Scientist: The site on this RusA-like resolvase combines an exposed strand with a helical face where hydrophobic side chains sit among arginines and an aspartate. How does a nanobody cover the greasy parts while accommodating the charges and backbone groups around them?

The target is: MSPEHTLALDWTSPPLTENQRLNRWERARRVRDVRATTALWGRRIRGARRVEVILTWVVADARKRDEDNVVPTLKALCDGLVDAGVVPDDTPRYMVKRMPVVALRRGARPHMELLVRVLDVPTSDVSASMTTEANASQRKAEA

The starting nanobody is: DVQLQASGGGSVQAGGSLRLSCVASQNILGNYVMGWYRQVPGSQRERVALIFDEDTYYAGSVEGRFTISRDNAKNSIYLQMNNLKPEDSAVYYCRALGDGAYWGQGTQVTVSS

In silico complex, binder last:
């Protein structure tokens, strides 16, 4: 069973986007603030060898929104998870960063949610670890 | 539903001190990042301080003068504000972030020169 940790983010829109017009000081301040949120929150996540990270932007209308504009917010949140010691770094060995999701939920207040799922696989490939001695074994399904 | 009740605001002369309190309606301090934000009219709310477990984070403008703390038995966090400056005048809000996100009502801090 993979532990899941959810952080509700009361942001009606992403604080960092690709196309925002901010001076350098304001953008740096926002990066620090977003990063600090998960640097503190992530301290509750201990013993993980690898995590999957999903940032969802919940919206109440069907206006077109590009998920890739949310990536700067995800990056700062993930940097904070590394600061918290959840995993040693944000490379794919330790962190699976999914493309951010824009989810339409009519009637919901717009907000954002961060899901961090602890992956049960202690290394990048359990089958490879088990088969370093050229043993022909059946491959297990990965969650 | 979590409710946050902030108190302790008031008026003080520059160089003075105030202590803000925020009481949560439920036992959430062990699972939520708690903090203080402030807002001057016409501006966005800005982060002042955050706390989770033993770890704290401060805005650069308040570091060394403000101290955030918690009392789990009282479901409360505090902001001790020392060496106050007129620039610290704002409405201060308590914040809780976890599997939900909550704001408290504001408490006014006014620092006179």
């Amino acid at each position: 069973m993979s532990p899941e940790h959810t952080l509700a983010l009361d942001w009606t829109s992403p604080p960092l986007t690709e196309n925002q017009r901010l001076n350098r000081w304001e953008r740096a301040r926002r990066v620090r603030d977003v990063r600090a949120t998960t640097a503190l929150w992530g301290r509750r996540i201990r013993g993980a060898r690898r995590v999957e990270v999903i940032l969802t932007w919940v919206v109440a209308d069907a206006r077109k929104r590009d998920e890739d504009n949310v990536v700067p917010t995800l990056k700062a949140l993930c940097d904070g998870l590394v600061d918290a010691g959840v995993v040693p770094d944000d490379t794919p060995r330790y962190m699976v960063k999914r493309m951010p999701v824009v989810a339409l939920r009519r009637g919901a207040r717009p907000h954002m949610e961060l899901l961090v799922r602890v992956l049960d696989v202690p290394t990048s490939d359990v089958s490879a670890s088990m088969t370093t001695e050229a043993n022909a074994s059946q491959r297990k399904a990965e969650a | 539903d979590v409710q946050l009740q902030a108190s302790g605001g008031g008026s003080v002369q520059a160089g003075g001190s105030l202590r803000l309190s925020c009481v949560a309606s439920q036992n959430i301090l062990g699972n939520y990042v708690m903090g203080w934000y402030r807002q001057v009219p016409g501006s966005q709310r800005e982060r002042v301080a955050l706390i989770f477990d033993e770890d704290t984070y401060y805005a650069g403008s308040v570091e060394g003068r403000f101290t955030i703390s918690r009392d789990n038995a009282k479901n409360s966090i505090y902001l001790q504000m020392n060496n106050l400056k007129p620039e610290d005048s704002a409405v201060y809000y308590c914040r809780a972030l976890g599997d939900g996100a909550y704001w408290g009502q504001g408490t006014q801090v006014t620092v006179s020169s």

Colleague: We can compare each mutant with its parent, the best design up to that point. Every structure and binding outcome here comes from prediction, and none from measurement. Numbering runs sequentially along each chain, without an antibody scheme.

Scientist: Does T56I, in the binder's CDR2, do anything to binding at all?

Colleague: Yes, it is predicted to weaken it. Thr56 only grazes the target's Leu40, and the isoleucine mutant has no reliably modelled complex. So light a contact doesn't explain the loss.

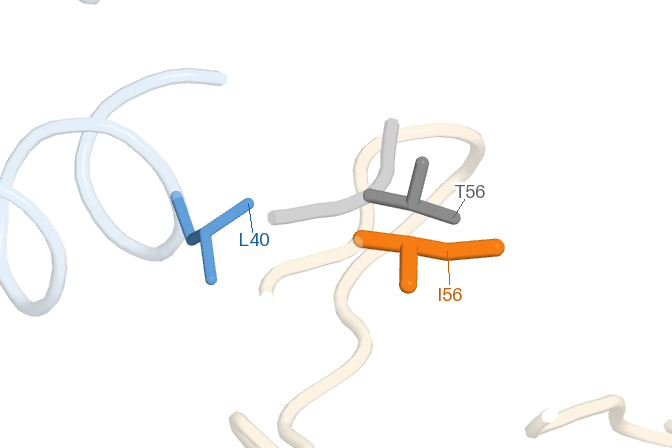
T56I beside the target's Leu40, with the old side chain gray, the new one orange and target residues blue. Dashes in these pictures mark polar contacts in a single prediction; the text goes by what most predictions agree on, which may be fewer bonds.

Scientist: Does L97N, in CDR3, reduce binding to the target?

Colleague: Yes, it reduces predicted binding. Leu97 brushes the target's Leu7, Ala8 and Thr37, while with asparagine the binder's placement becomes uncertain. A polar amide may be a poor fit for these largely nonpolar neighbours.

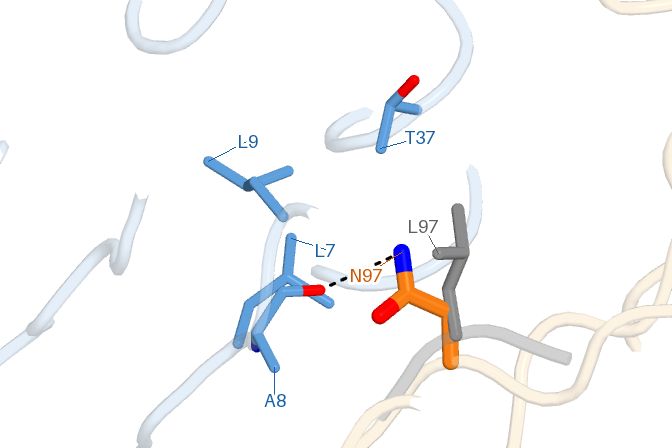
L97N with the target's Leu7, Ala8, Leu9 and Thr37.

Scientist: Up, down or flat: how does D99S, also in CDR3, affect binding?

Colleague: Down, in the prediction. Asp99 makes only glancing contact with Thr6 and Ala8 on the target's strand. Serine shortens the side chain and removes its charge, but there is no dependable structure to show which matters.

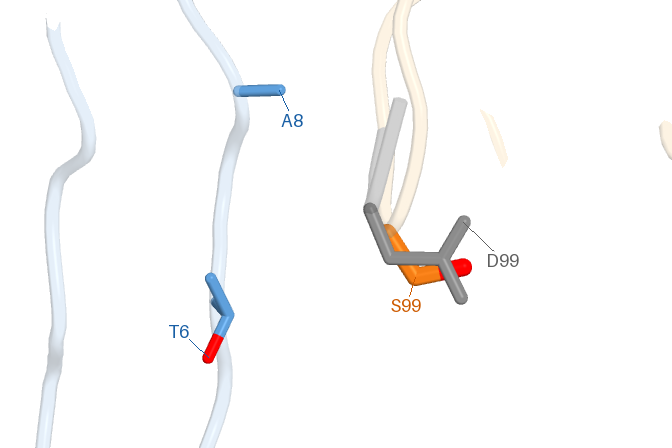
D99S near the target's Thr6 and Ala8.

Scientist: So if I introduce D99W instead, does binding go down?

Colleague: Yes, it is expected to drop. The aspartate's light contacts give way to an unresolved interface. Since a small polar residue and a large aromatic one both lose, their shared lack of negative charge may be responsible.

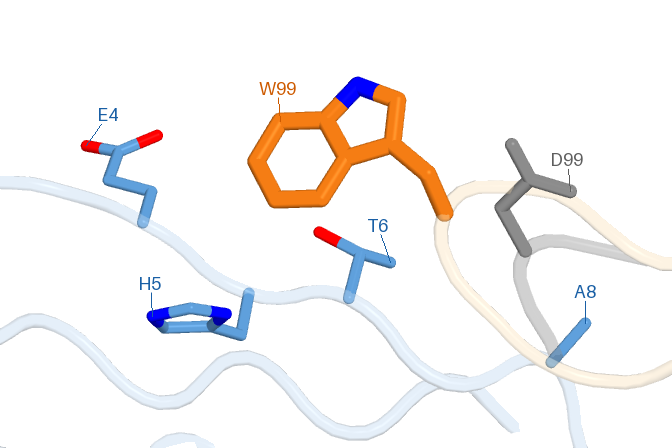
D99W with the target's Glu4, His5, Thr6 and Ala8.

Scientist: Does D55T, in CDR2, make the binder stick better?

Colleague: No, predicted binding stays roughly where it was. Asp55 rests against the target's Arg43 and forms a salt bridge with it. Threonine keeps the packing and offers a hydrogen bond instead, suggesting that this charge pair is dispensable. The parent is unchanged.

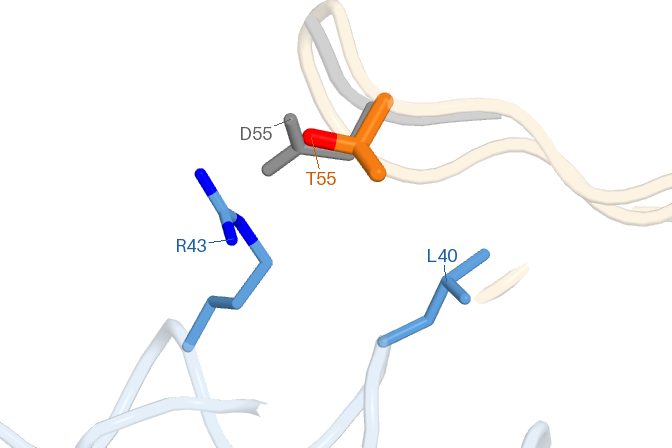
D55T beside the target's Leu40 and Arg43.

Scientist: Is G98D, in CDR3, likely to gain or lose affinity?

Colleague: Likely to lose it. The backbone of Gly98 hydrogen-bonds to the backbone of the target's Ala8, and aspartate leaves no trustworthy binding arrangement. Adding a side chain may crowd that close approach or disfavor the loop shape it requires.

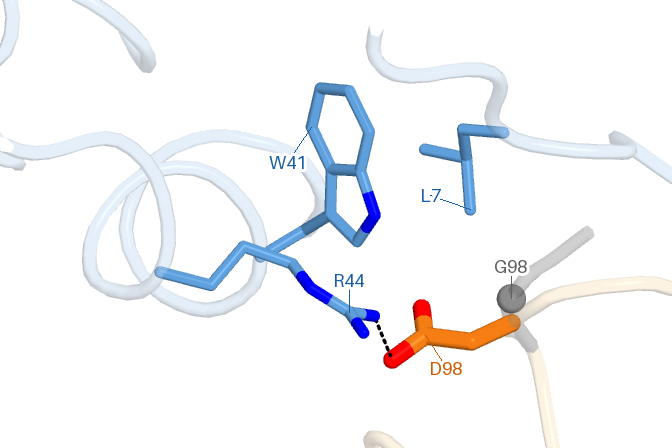
G98D with the target's Leu7, Trp41 and Arg44.

Scientist: Does L50T, in CDR2, change binding at all?

Colleague: Yes, it weakens modelled binding. Leu50 lies against Leu40 on the target's helix, whereas the threonine mutant can't be placed with confidence. A shorter, more polar side chain probably covers that leucine less well.

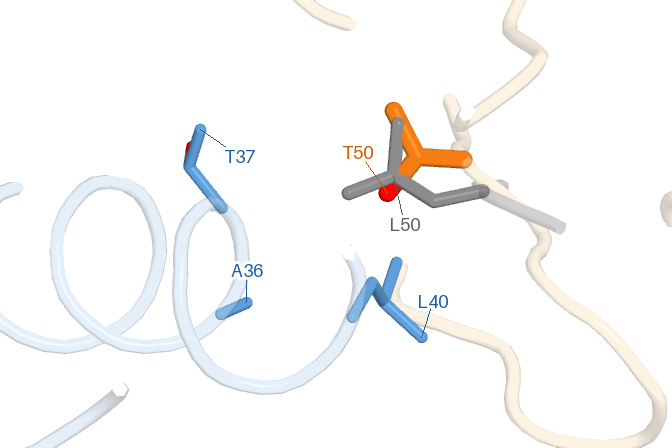
L50T with the target's Ala36, Thr37 and Leu40.

Scientist: Back in CDR3, does G98R reduce binding?

Colleague: Yes, a reduction is predicted. The glycine's backbone bond to the target's Ala8 can't be confirmed in this uncertain complex. With both charges losing here, the likelier problem is space or backbone geometry.

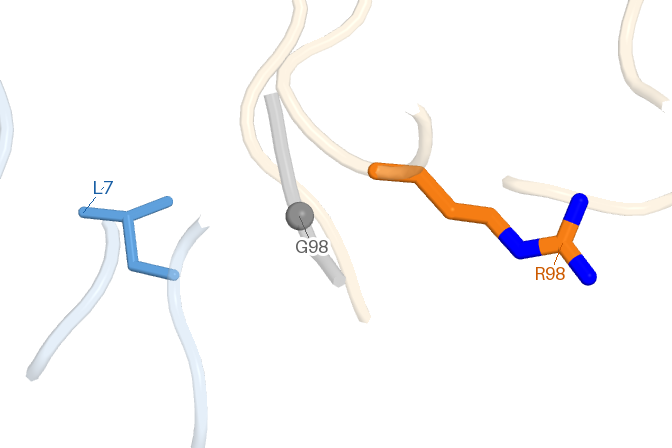
The G98R mutant laid onto the parent's pose, near the target's Leu7.

Scientist: Up, down or flat for F52W, in CDR2?

Colleague: Down, as computed. Phe52 sits against the target's Leu40 and Arg44, and no convincing fit emerges for tryptophan. The replacement is still aromatic, but its larger ring system may not suit the available space.

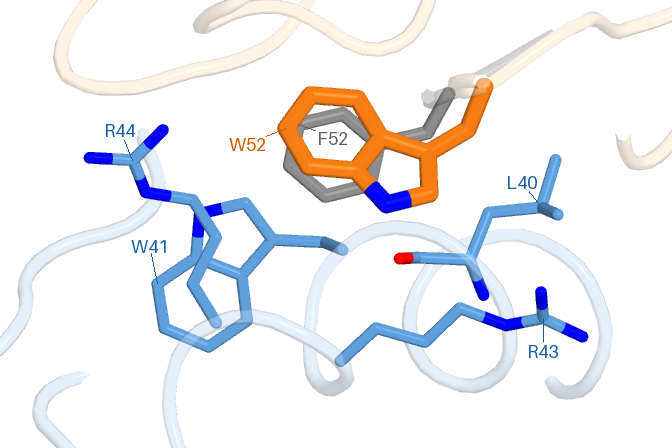
F52W with the target's Leu40, Trp41, Arg43 and Arg44.

Scientist: If I put V33R into CDR1, does binding go down?

Colleague: Yes, predicted binding drops. Val33 makes a hydrophobic contact with the target's Trp41, and arginine leaves the binding orientation in doubt. Although arginine can stack on tryptophan, it may be too long and too polar for this spot.

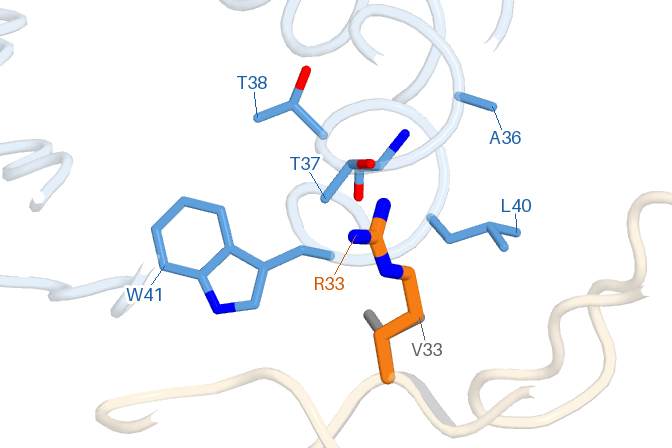
The V33R mutant laid onto the parent's pose, with the target's Ala36, Thr37, Thr38, Leu40 and Trp41.

Scientist: Does D99E, in CDR3, make the binder stick better?

Colleague: Yes, it improves predicted binding, and this mutant becomes the parent. Glu99 skims the target's Thr6 and Ala8 just as aspartate does, while the binder's Asn31 loses its backbone hydrogen bond to the target's Arg44. Those contacts don't explain the gain. Taken with serine and tryptophan, it suggests that negative charge helps here, perhaps more so with longer reach.

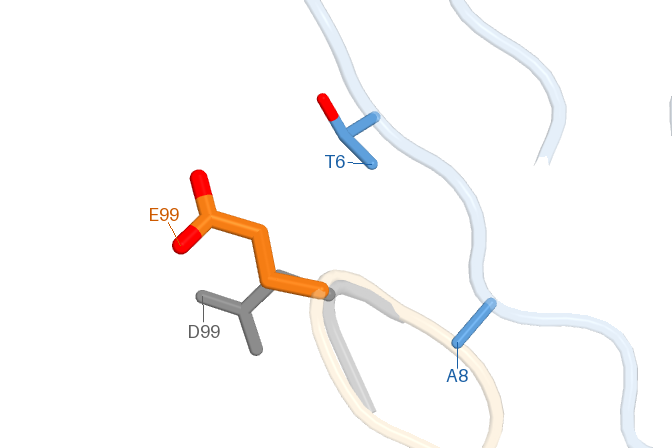
D99E near the target's Thr6 and Ala8.

Scientist: Would you expect A101I, further along CDR3, to gain or lose affinity?

Colleague: It is expected to gain. Ala101 meets only the target's Ala8, but isoleucine extends across Ala8, Leu9 and Asp10. The binder's Leu97 also settles against the target's Leu7, so the larger hydrophobic side chain seems to seat the loop more fully along the strand. The parent now carries D99E and A101I.

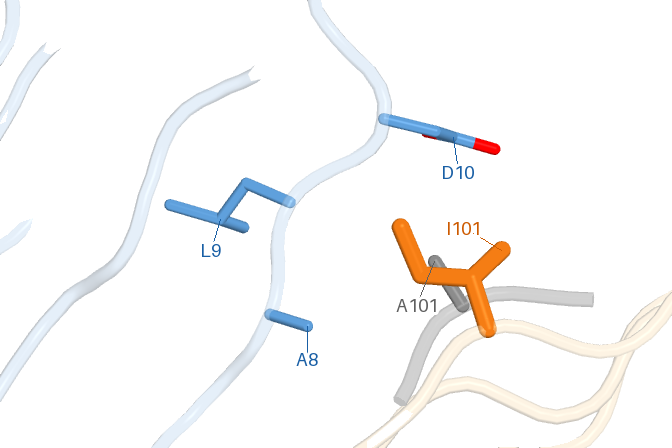
A101I with the target's Ala8, Leu9 and Asp10.

Scientist: Does T56F, in CDR2, do anything to binding?

Colleague: Yes, it weakens it in the prediction. Phenylalanine makes the same marginal contact with the target's Leu40 as threonine, so the ring adds no real packing. As with isoleucine, the cause is unclear, though the loop may prefer a small polar residue.

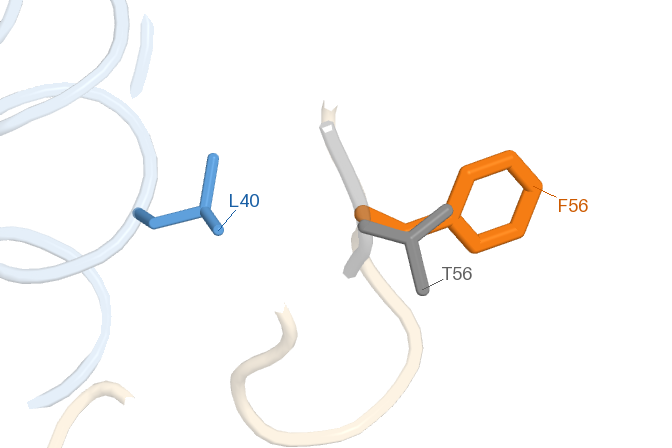
T56F beside the target's Leu40.

Scientist: Does I101K, in CDR3, reduce binding?

Colleague: Yes, predicted binding falls sharply. Ile101 covers the target's Ala8, Leu9 and Asp10, while lysine yields no credible complex. One might expect lysine to pair with Asp10, but the cost of partly burying its charge and losing hydrophobic contact may outweigh that attraction.

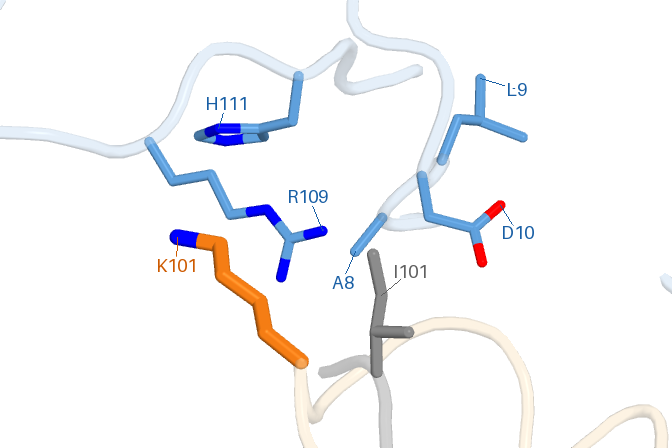
The I101K mutant laid onto the parent's pose, with the target's Ala8, Leu9, Asp10, Arg109 and His111.

Scientist: Up, down or flat: what does D55G do in CDR2?

Colleague: Up, by a large predicted margin. The salt bridge from Asp55 to the target's Arg43 disappears, and glycine scarcely reaches Leu40 and Arg43. Elsewhere, though, the binder's Leu50 regains packing against the target's Leu40 that the parent lacks, and the backbone of its Tyr58 gains a hydrogen bond to the target's Arg32. Threonine also removes the charge without a benefit, so glycine's small size or backbone freedom probably lets the loop settle better. D55G is carried forward.

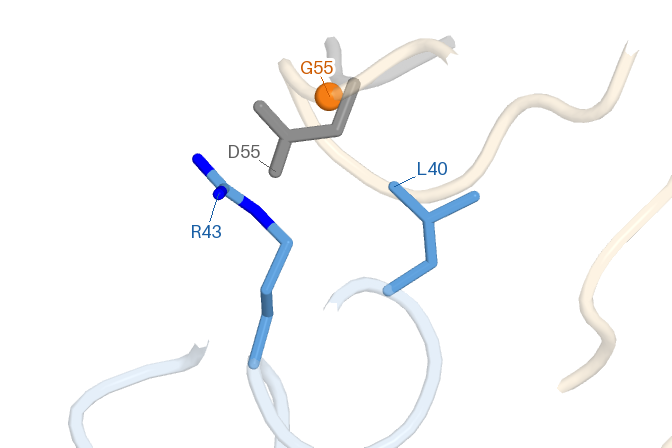
D55G beside the target's Leu40 and Arg43.

Scientist: If I introduce T56P next door, does binding go down?

Colleague: Yes, it is predicted to drop steeply. Thr56 still has only a faint contact with the target's Leu40, yet proline leaves the complex poorly defined. Proline restricts the backbone and lacks an amide hydrogen, which could distort CDR2. Like isoleucine and phenylalanine, it also removes the threonine's hydroxyl.

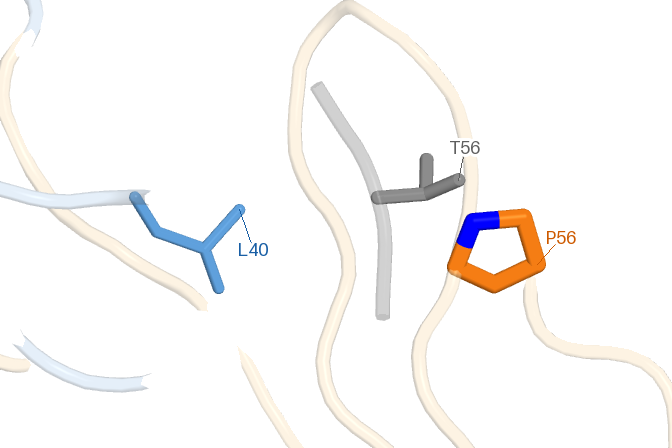
T56P beside the target's Leu40.

Scientist: Does Y57K, in the same loop, help the binder stick?

Colleague: No, it makes predicted binding much worse. In the parent, Tyr57 hydrogen-bonds to the target's Arg32 and Asp33 and lies against Arg32 and Ala36. The lysine mutant has no reliable placement. It presumably misses the ring's broad surface, and its positive charge may be repelled by Arg32.

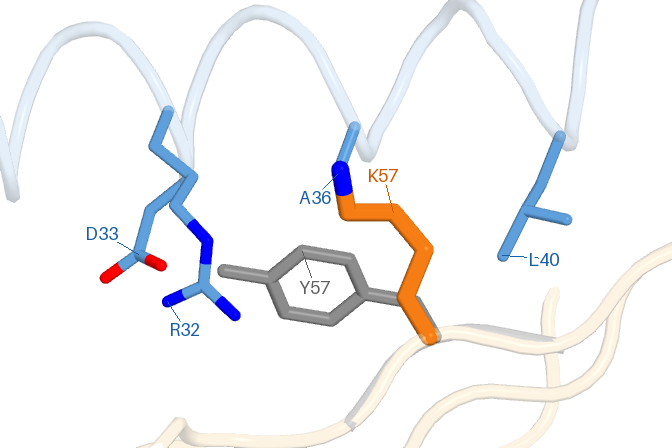
The Y57K mutant laid onto the parent's pose, with the target's Arg32, Asp33, Ala36 and Leu40.

Scientist: Is I101M, in CDR3, likely to gain or lose affinity?

Colleague: Likely neither, as predicted affinity holds. Methionine covers the target's Ala8, Leu9 and Asp10 as isoleucine does, suggesting that hydrophobic bulk matters more than exact shape. The parent keeps Ile101.

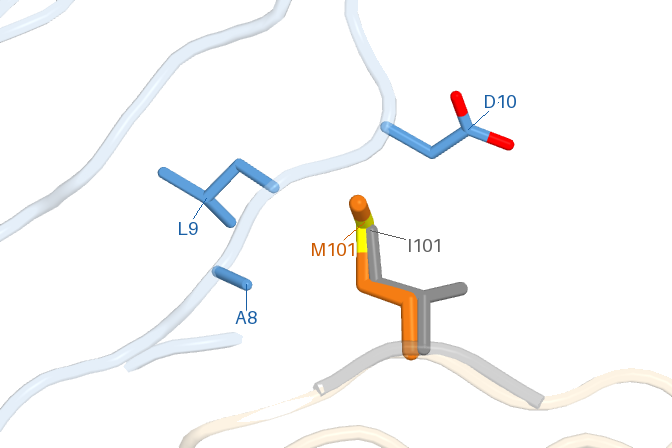
I101M with the target's Ala8, Leu9 and Asp10.

Scientist: Which design comes out best overall?

Colleague: The one combining D55G, D99E and A101I. It is predicted to bind far better than the starting nanobody, and its interface is modelled with confidence.

Its sequence is: DVQLQASGGGSVQAGGSLRLSCVASQNILGNYVMGWYRQVPGSQRERVALIFDEGTYYAGSVEGRFTISRDNAKNSIYLQMNNLKPEDSAVYYCRALGEGIYWGQGTQVTVSS

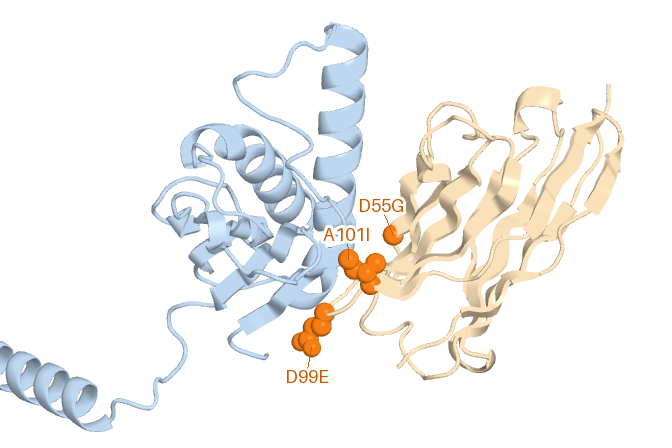
The final complex, with the target pale blue, the binder pale orange and the replacements D55G, D99E and A101I as orange spheres.

Scientist: What does this target want from a binder, then?

Colleague: Along the target's strand, the predictions favor a closely fitting CDR3. That means Gly98 for the backbone bond to Ala8, Leu97 against Leu7, and isoleucine or methionine at 101. Glutamate is the best of the residues tried at 99, despite its slight contact. Just past the strand, the target's Asp10 takes a salt bridge from the binder's Arg95 and a hydrogen bond from its Trp103.

On the helix, they favor the binder's Val33, Leu50 and Phe52 as hydrophobic cover for the patch formed by Leu40 and Trp41, with its Tyr57 supplying both a ring and hydrogen bonds near the target's Arg32. Polar partners complete the final interface: the binder's Asp53 and Glu54 pair with the target's Arg43 and Arg46, its Asn31 again bonds to Arg44, and its Arg47 bonds to Asp33 and Thr37, although no mutant tests these partners. Within CDR2, glycine is favored at 55 and threonine at 56, probably for the loop's shape.

The predictions argue against putting polar or charged residues at the binder's hydrophobic contacts, enlarging Phe52 to tryptophan, giving Gly98 a charged side chain, or replacing Thr56 with proline or a bulky hydrophobic residue. Lysine at 57 or 101 is especially costly, even with a target aspartate nearby.